Design review of a minibinder against the DUF2267 domain-containing protein from Rhodohalobacter mucosus

Target sequence: MGDIMQIKDYYVPVIHSFDFIDSEEETRESIKTVLGVLATSVSEEMVRDFSAQLPDWLDYDALRGENRNTISRIPADCKEVLKEEYGFDDTDAEALMYKVVAITVQNSTGNLGDLILELPDEWEEVFNQSPKRENVEDEPVI

Starting binder sequence: LSRAEKEALLPRAKHRFYKAQRIYDHFRRVYEETGGLGNYRNAAQKYKEAGIAFRDMREEVAA

Predicted structure:
């Protein structure tokens, strides 16, 4: 009888399928980069709660262990790190960042309200999966 | 905290309240469309907590 409990790398199969990713190592490292940016933007306690629901290889130490201080970073900063570390262009870095977050939302057990509240506001649209096209009808009133 | 310090914190409490509201509205829609009860419950709890905190701060400043 098959069992669904063996899903340990639900990020890797999806992220590795991007045509701009060169290897499984780059896949794993880029996933850690995105989640590490989120993890350094929130408290250590939030990182422990967040990482506890992730696959074992994405534990607290993988995401935060080198960064003792919280440093608030926005999605644009995450894209710059991806471009600098992996040579992705802007479109590819954005696609990777959005997909890693989408996979996180899809597999979350229910603490994302806490997480998003601790993150800079700019992350709301990434978690909502609505890259700036939502509510564009509302031009700033003069 | 002094009154002046409380007055300086009021805009943060207001911002956090409306942010929690946006998060709640999003996960309510997700719940209604596809499920995800855990995130909906979590967002609802944070919205309630932020609302209470904002109201309490307003009352302390007004007193």
């Amino acid at each position: 009888m098959g069992d669904i409990m063996q899903i340990k790398d639900y990020y890797v199969p999806v992220i590795h399928s991007f045509d701009f990713i060169d290897s499984e190592e780059e896949t794993r490292e880029s996933i850690k980069t995105v989640l590490g940016v989120l993890a350094t933007s929130v408290s250590e306690e939030m990182v422990r709660d967040f990482s506890a629901q992730l696959p074992d290889w994405l534990d607290y130490d993988a995401l935060r262990g080198e960064n003792r201080n919280t440093i608030s970073r926005i999605p644009a900063d995450c894209k710059e790190v991806l471009k600098e570390e992996y040579g992705f262009d802007d479109t590819d870095a954005e696609a990777l960042m959005y997909k890693v977050v989408a996979i996180t939302v899809q597999n979350s057990t229910g603490n994302l309200g806490d997480l998003i509240l601790e993150l800079p506001d700019e992350w709301e649209e990434v978690f909502n999966q609505s890259p700036k096209r939502e509510n564009v009808e509302d031009e700033p009133v003069i | 905290l002094s009154r002046a310090e409380k007055e300086a914190l009021l805009p943060r409490a207001k911002h956090r309240f409306y942010k929690a509201q946006r998060i709640y509205d999003h996960f309510r829609r997700v719940y209604e469309e596809t499920g995800g009860l855990g995130n909906y419950r979590n967002a609802a709890q944070k919205y309630k907590e932020a609302g209470i905190a904002f109201r309490d701060m307003r009352e302390e400043v007004a007193a």

All structures and outcomes here were predicted by a model rather than measured, and real binding may differ.

Trial 1 made K19Y and R29K in the binder's first helix, and the variant came out far behind in the prediction. K19 had hydrogen-bonded to the backbone of target I116, L117 and L119 and formed a salt bridge with D121, while binder R29 had no steady contact. The variant could not be placed reliably on the target. Losing the lysine was the likelier cause, since tyrosine lacks both its charge and its ability to donate several hydrogen bonds.

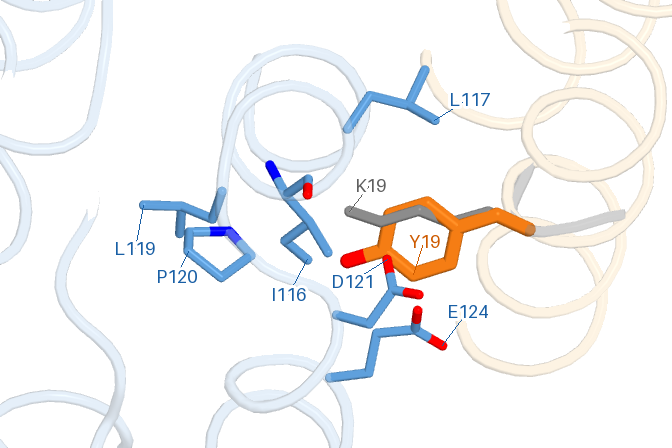
K19Y laid onto the parent's pose near target I116, L117, L119 and D121, with the old side chain gray, the new one orange and target residues blue. Dashes in these pictures mark polar contacts in a single prediction; the text counts only contacts that most of the models share.

Trial 2 combined K19R with A20D and ranked far worse than the parent sequence. No dependable binding pose emerged. Arginine kept the positive charge, but its broad, flat tip may not have fitted among the backbone oxygens around the lysine. Binder A20 had grazed target L117, so aspartate could also have put a charge against a nonpolar surface. Either change could have been responsible.

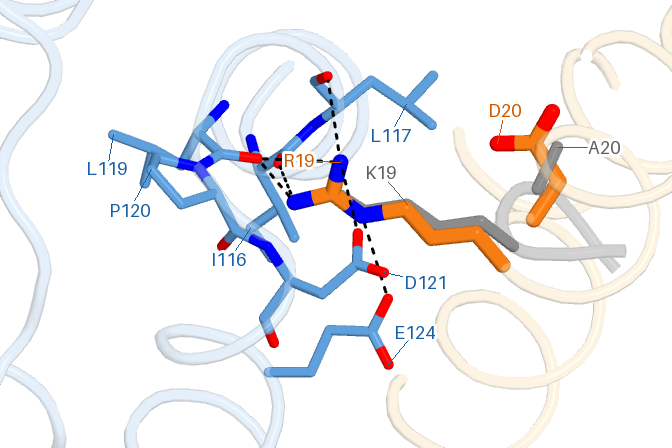
K19R and A20D, with target I116, L117, L119, D121 and E124.

Trial 3 introduced G36E in the binder's loop and K48I in its second helix, giving a better predicted binder. G36 had made no steady contact, and the glutamate only brushed target S108. Position 48 did not engage the target with either side chain. These contacts did little to explain the gain. Both changes were carried into the parent sequence.

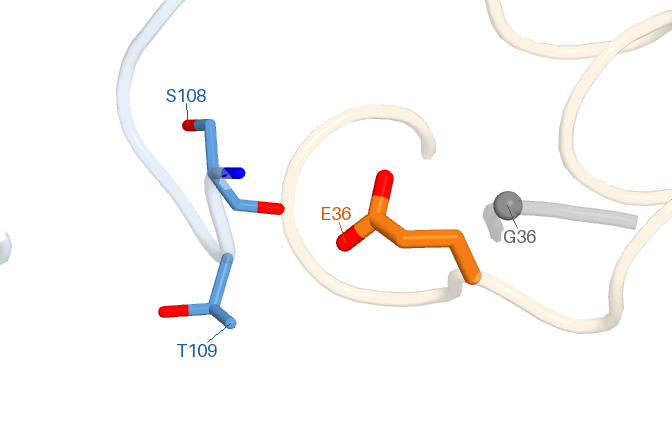
G36E in the binder's loop, near target S108 and T109.

Trial 4, K19F with F27S, was predicted to destabilize the complex greatly, and the binder's position became uncertain. Phenylalanine could not reproduce the lysine's bonds to the target backbone and D121. Serine meanwhile removed a ring that had rested against target L112 and I116. The pair probably cost a polar anchor and a hydrophobic contact at once.

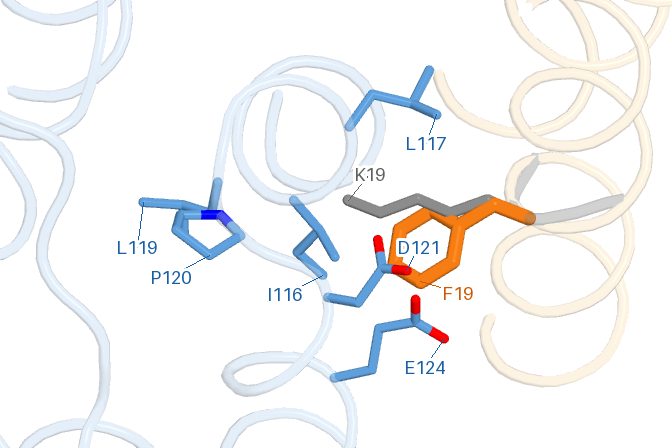
K19F overlaid on the parent's pose, with target I116, L119, D121 and E124.

Trial 5 paired E33Q with N39S and produced a much poorer predicted binder. N39, on the second helix, had hydrogen-bonded to target S108 and the backbone of N111 and L112. The shorter serine only skimmed G110 and L112, although binder N42 gained a bond to the G110 backbone. Position 33 had no steady contact before or after, so the loss probably came from removing an amide that could both donate and accept hydrogen bonds along this target loop.

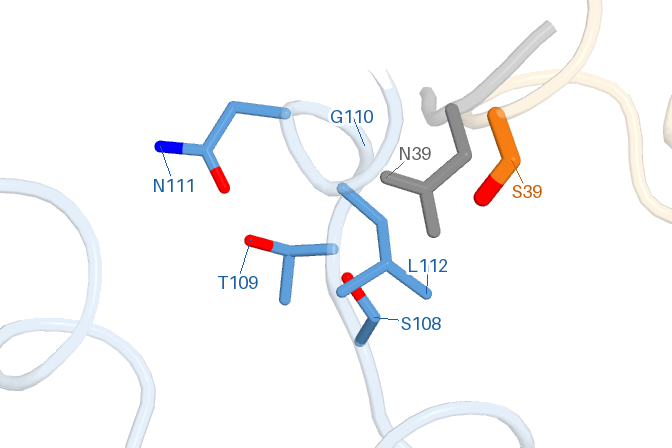
N39S beside target residues S108 through L112.

Trial 6 made A20L and R22P, which together ranked far worse and left no trustworthy pose. R22 had formed a salt bridge with target E124. Proline removed that charge and, lacking a backbone amide hydrogen, probably disturbed the first helix. Leucine may also have crowded target L117, which the small alanine had just reached.

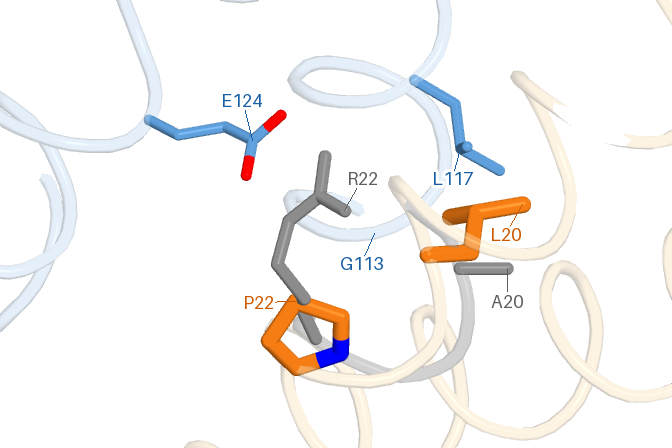
R22P and A20L laid onto the parent's pose, with target G113, L117 and E124.

Trial 7, H26G with N39I, was predicted to weaken binding sharply. H26 had leaned on target N128, and glycine kept only a trace of that contact. Isoleucine lay against target S108, T109 and L112 but made none of the asparagine's hydrogen bonds. New contacts from binder V30 to target V105 and binder E36 to target T109 did not compensate. The lost bonds and a flexible glycine within a helix were both plausible causes.

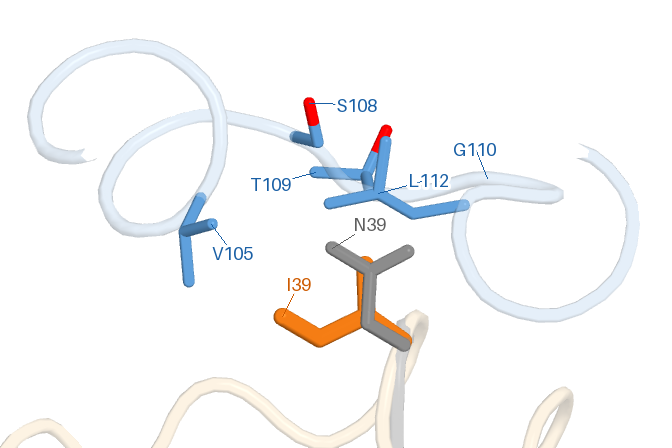
N39I with the old binder laid onto the new pose, near target V105, S108, T109 and L112.

Trial 8 brought together E36Y and K46Q and fell far behind the parent sequence in the prediction. Tyrosine hydrogen-bonded to the backbone of target S108 and G110, where glutamate had made little contact. Glutamine hydrogen-bonded to target D114, but gave up the lysine's salt bridge there and its contact with L117. This suggested that position 46 needed a positive charge, although a cost from the bulky tyrosine could not be excluded.

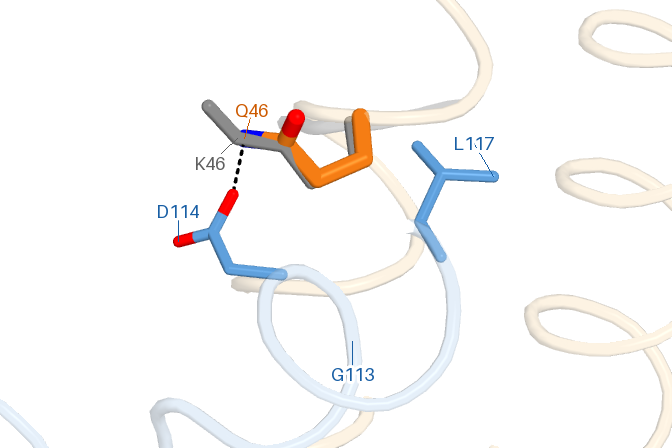
K46Q, with target G113, D114 and L117.

Trial 9 made H26L and M57Q, and the variant ranked better. Where histidine had met the polar target residue N128, leucine settled against F127 and P131, nonpolar partners that suited it. Binder I23, R29 and E36 gained contacts with target G113, P131 and S108, respectively, while binder K19 and N39 lost some of theirs. Position 57 had no steady target contact, making the leucine the likelier contributor, though it was not tested alone. Both changes joined the parent sequence.

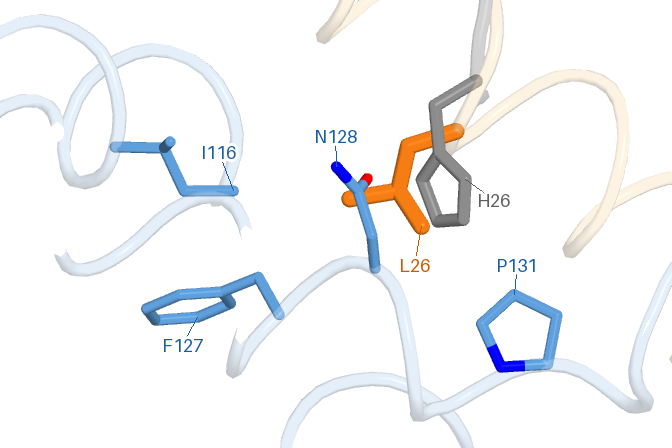
H26L, with target I116, F127, N128 and P131.

Trial 10 combined E33R with N42D and came out about level in the prediction. E33 had touched target P131, whereas arginine sat near the similarly charged K132. Aspartate at position 42 lost the asparagine's hydrogen bond to target D114 and made one to the N111 backbone. Binder L26 and R29 lost contact with target P131, while binder R29 and N39 gained hydrogen bonds. Gains and losses may have cancelled, and neither change was kept.

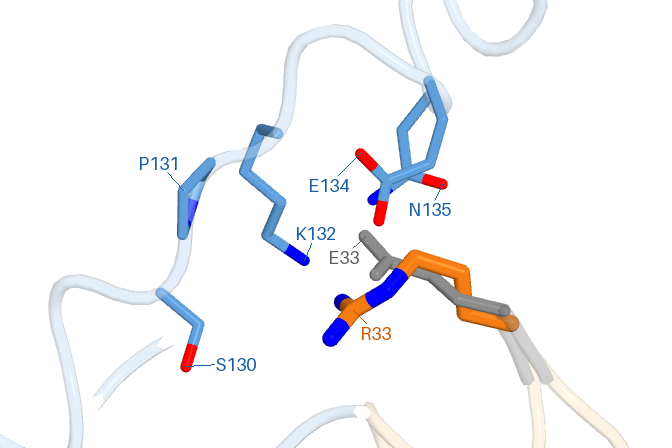
E33R near target P131, K132 and E134.

Trial 11, I23M with E33I, gave a far poorer predicted binder. I23 had nestled against target G113, I116 and L117, and methionine kept G113 and L117 but lost I116. Isoleucine at position 33 touched target P131 as glutamate had. A flexible methionine may have filled the hydrophobic patch less well than a branched side chain, although the contacts did not fully explain so large a drop.

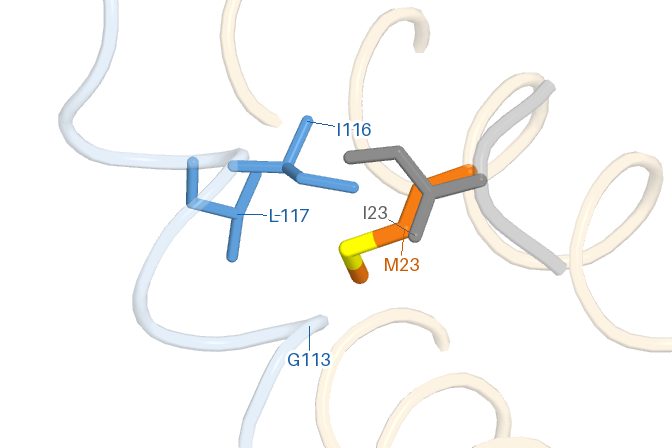
I23M, with target G113, I116 and L117.

Trial 12 made R22Y and N39L and ranked much worse, with no reliable placement of the binder. Tyrosine could not replace the arginine's salt bridge to target E124. Leucine was close to asparagine in size, but its side chain could not hydrogen-bond to target S108 or the L112 backbone. Removing polar interactions from both helices probably explained the result, in unknown shares.

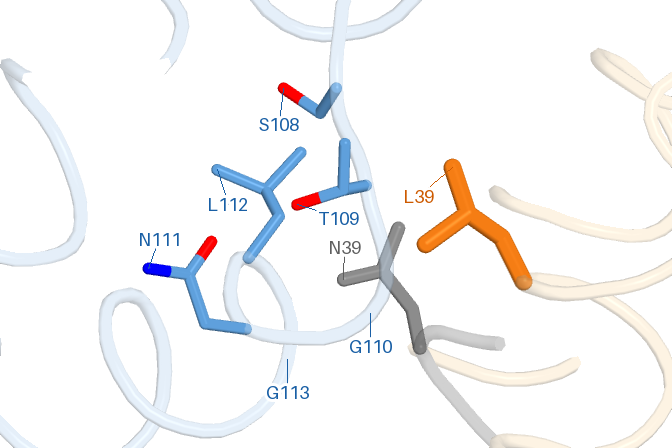
N39L beside target residues S108 through G113.

Trial 13 introduced F27Y and E33Y, which were predicted to weaken binding. The ring at position 27 stayed on target L112 but exchanged I116 for V105, and position 33 moved from target P131 to K132. Binder K19 and N39 gained hydrogen bonds to the target backbone, without offsetting the decline. The added hydroxyl at position 27 may have been awkward in a nonpolar site, and as in trial 11, a poorer result accompanied a hydrophobic side chain leaving target I116.

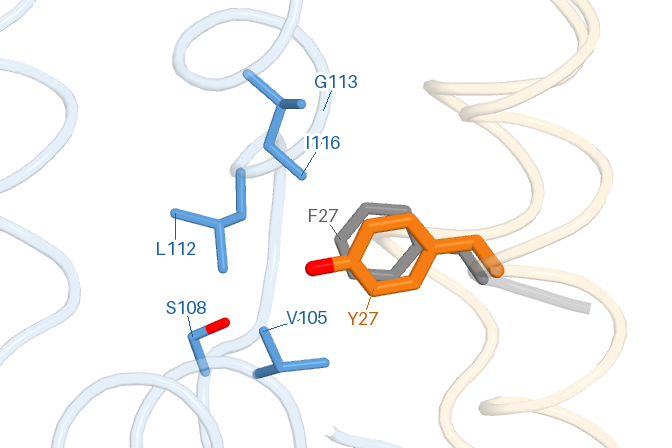
F27Y, with target V105, L112 and I116.

Trial 14 paired F27T with E36R and came out behind in the prediction. Threonine scarcely reached target L112 and lost I116. Arginine left the glutamate's contacts with target S108 and T109 and hydrogen-bonded to the Q106 backbone. Nearby contacts shifted too, with binder V30 meeting target V105 and binder N42 leaving target N111. Reduced hydrophobic coverage at position 27 was a reasonable explanation, consistent with the earlier serine variant.

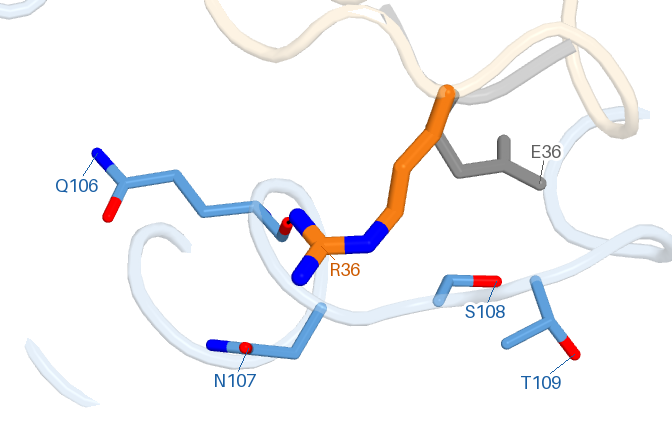
E36R near target Q106, N107, S108 and T109.

Trial 15, I23V with E36K, ranked about the same as the parent sequence and was not carried forward. Valine lost target L117 but, unlike methionine, retained I116 along with G113. Lysine at position 36 lay against target Q106 and N107 instead of S108 and T109. A smaller branched residue thus seemed acceptable at position 23, and the binder's loop did not appear to require a negative charge.

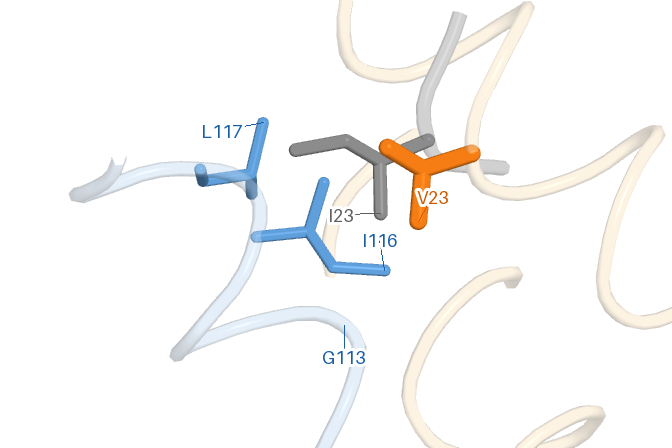
I23V, with target G113, I116 and L117.

Trial 16 made R28F and R29Y and left predicted binding essentially unchanged. Position 28 had no steady target contact in either form, and tyrosine at position 29 rested on target P131 as arginine had. Binder E36 lost its contact with target S108. The rings apparently found no additional surface to cover, and the parent sequence stayed as it was.

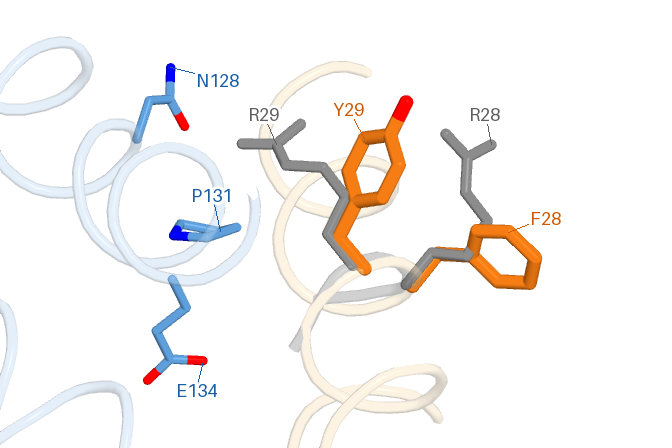
R29Y and R28F, with target N128, P131 and E134.

Trial 17 combined D25R with K46R and was predicted to strengthen binding. Arginine at position 46 kept the salt bridge to target D114 and the contact with L117, and also pressed against D114. Binder K19 and N39 gained hydrogen bonds to the backbone of target L117 and N111, respectively. Arginine's broader charged group may have fitted D114 better. Position 25 made no steady contact, but reversing its charge could have helped near an acidic target, so neither change earned sole credit. Both entered the parent sequence.

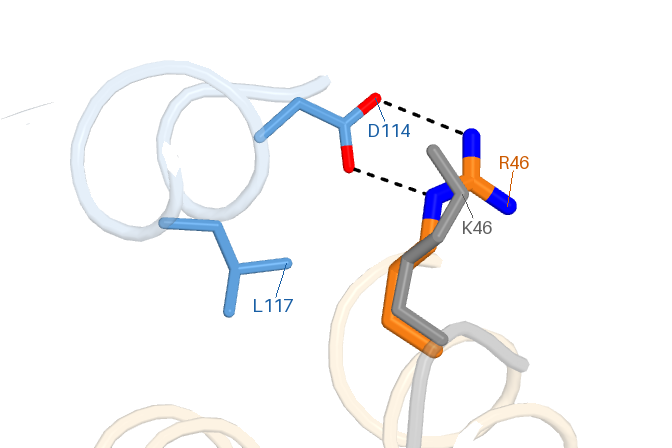
K46R, with target D114 and L117.

Trial 18, F27A with R29P, was predicted to destabilize the complex severely, and no convincing pose was found. Alanine removed the ring that had covered target L112 and I116. Proline replaced an arginine that now hydrogen-bonded to the target's N128 backbone, and it probably distorted the first helix as well. Either effect might have been enough.

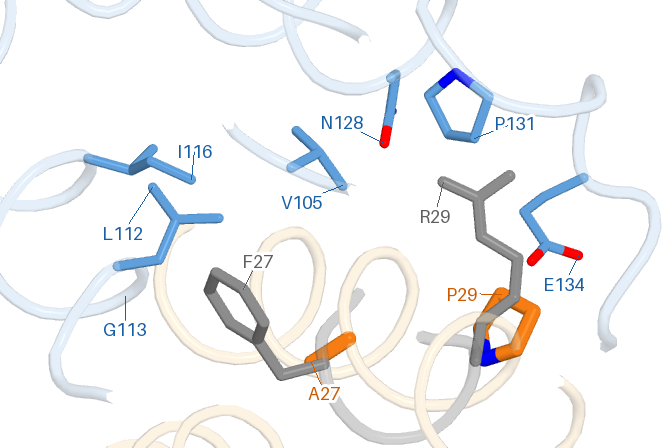
R29P and F27A, with target L112, I116, N128 and P131.

Trial 19 made A13L and D56R, and the variant ranked about even with the parent sequence. Neither position, one on each helix, made steady contact with the target before or after, which probably explained the lack of effect. The changes were not kept.

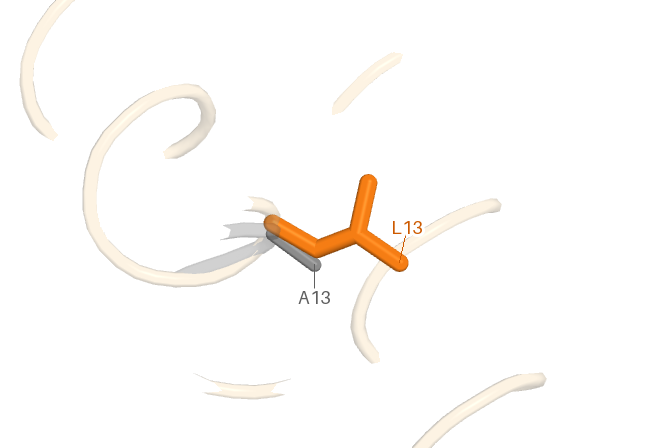
A13L, with no target residue close enough to be drawn.

The best design was the one from trial 17, which ranked far better than the start and had a confidently predicted interface. It carried D25R, H26L, G36E, K46R, K48I and M57Q.

Final binder sequence: LSRAEKEALLPRAKHRFYKAQRIYRLFRRVYEETGELGNYRNAAQRYIEAGIAFRDQREEVAA

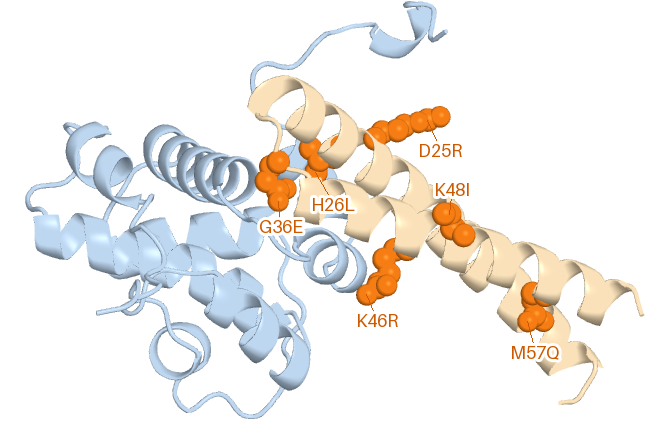
The whole final complex, with the target pale blue, the binder pale orange and the side chains that differ from the start as orange spheres.

The predictions favored a binder that covered a small hydrophobic patch and secured its edges with hydrogen bonds and positive charges. Because changes came in pairs, each position's preference remained an inference. At the center, the favored residues were a branched isoleucine or valine at binder position 23 over target G113 and I116, phenylalanine at 27 over target L112 and I116, and leucine at 26 against target F127.

Around that patch, the predictions favored lysine at binder position 19, bonding to the backbone of target I116, L117 and L119 and pairing with D121, and asparagine at 39, bonding to target S108 and the backbone of N111 and L112. They also favored arginine at 22 opposite target E124 and a long, positively charged side chain at 46 opposite target D114, with arginine in the best design. Binder H15 hydrogen-bonded to target D121 but was never varied, while the bond from binder N42 to target D114 appeared replaceable.

The predictions disfavored variants that replaced binder K19, R22, F27 or N39, even with similar residues, as well as those with methionine at 23, a neutral residue at 46, or a new proline or glycine in the first helix. Binder positions 13, 28 and 56, away from the target, and 29, 33 and 36, at the rim of the interface, appeared to allow more freedom.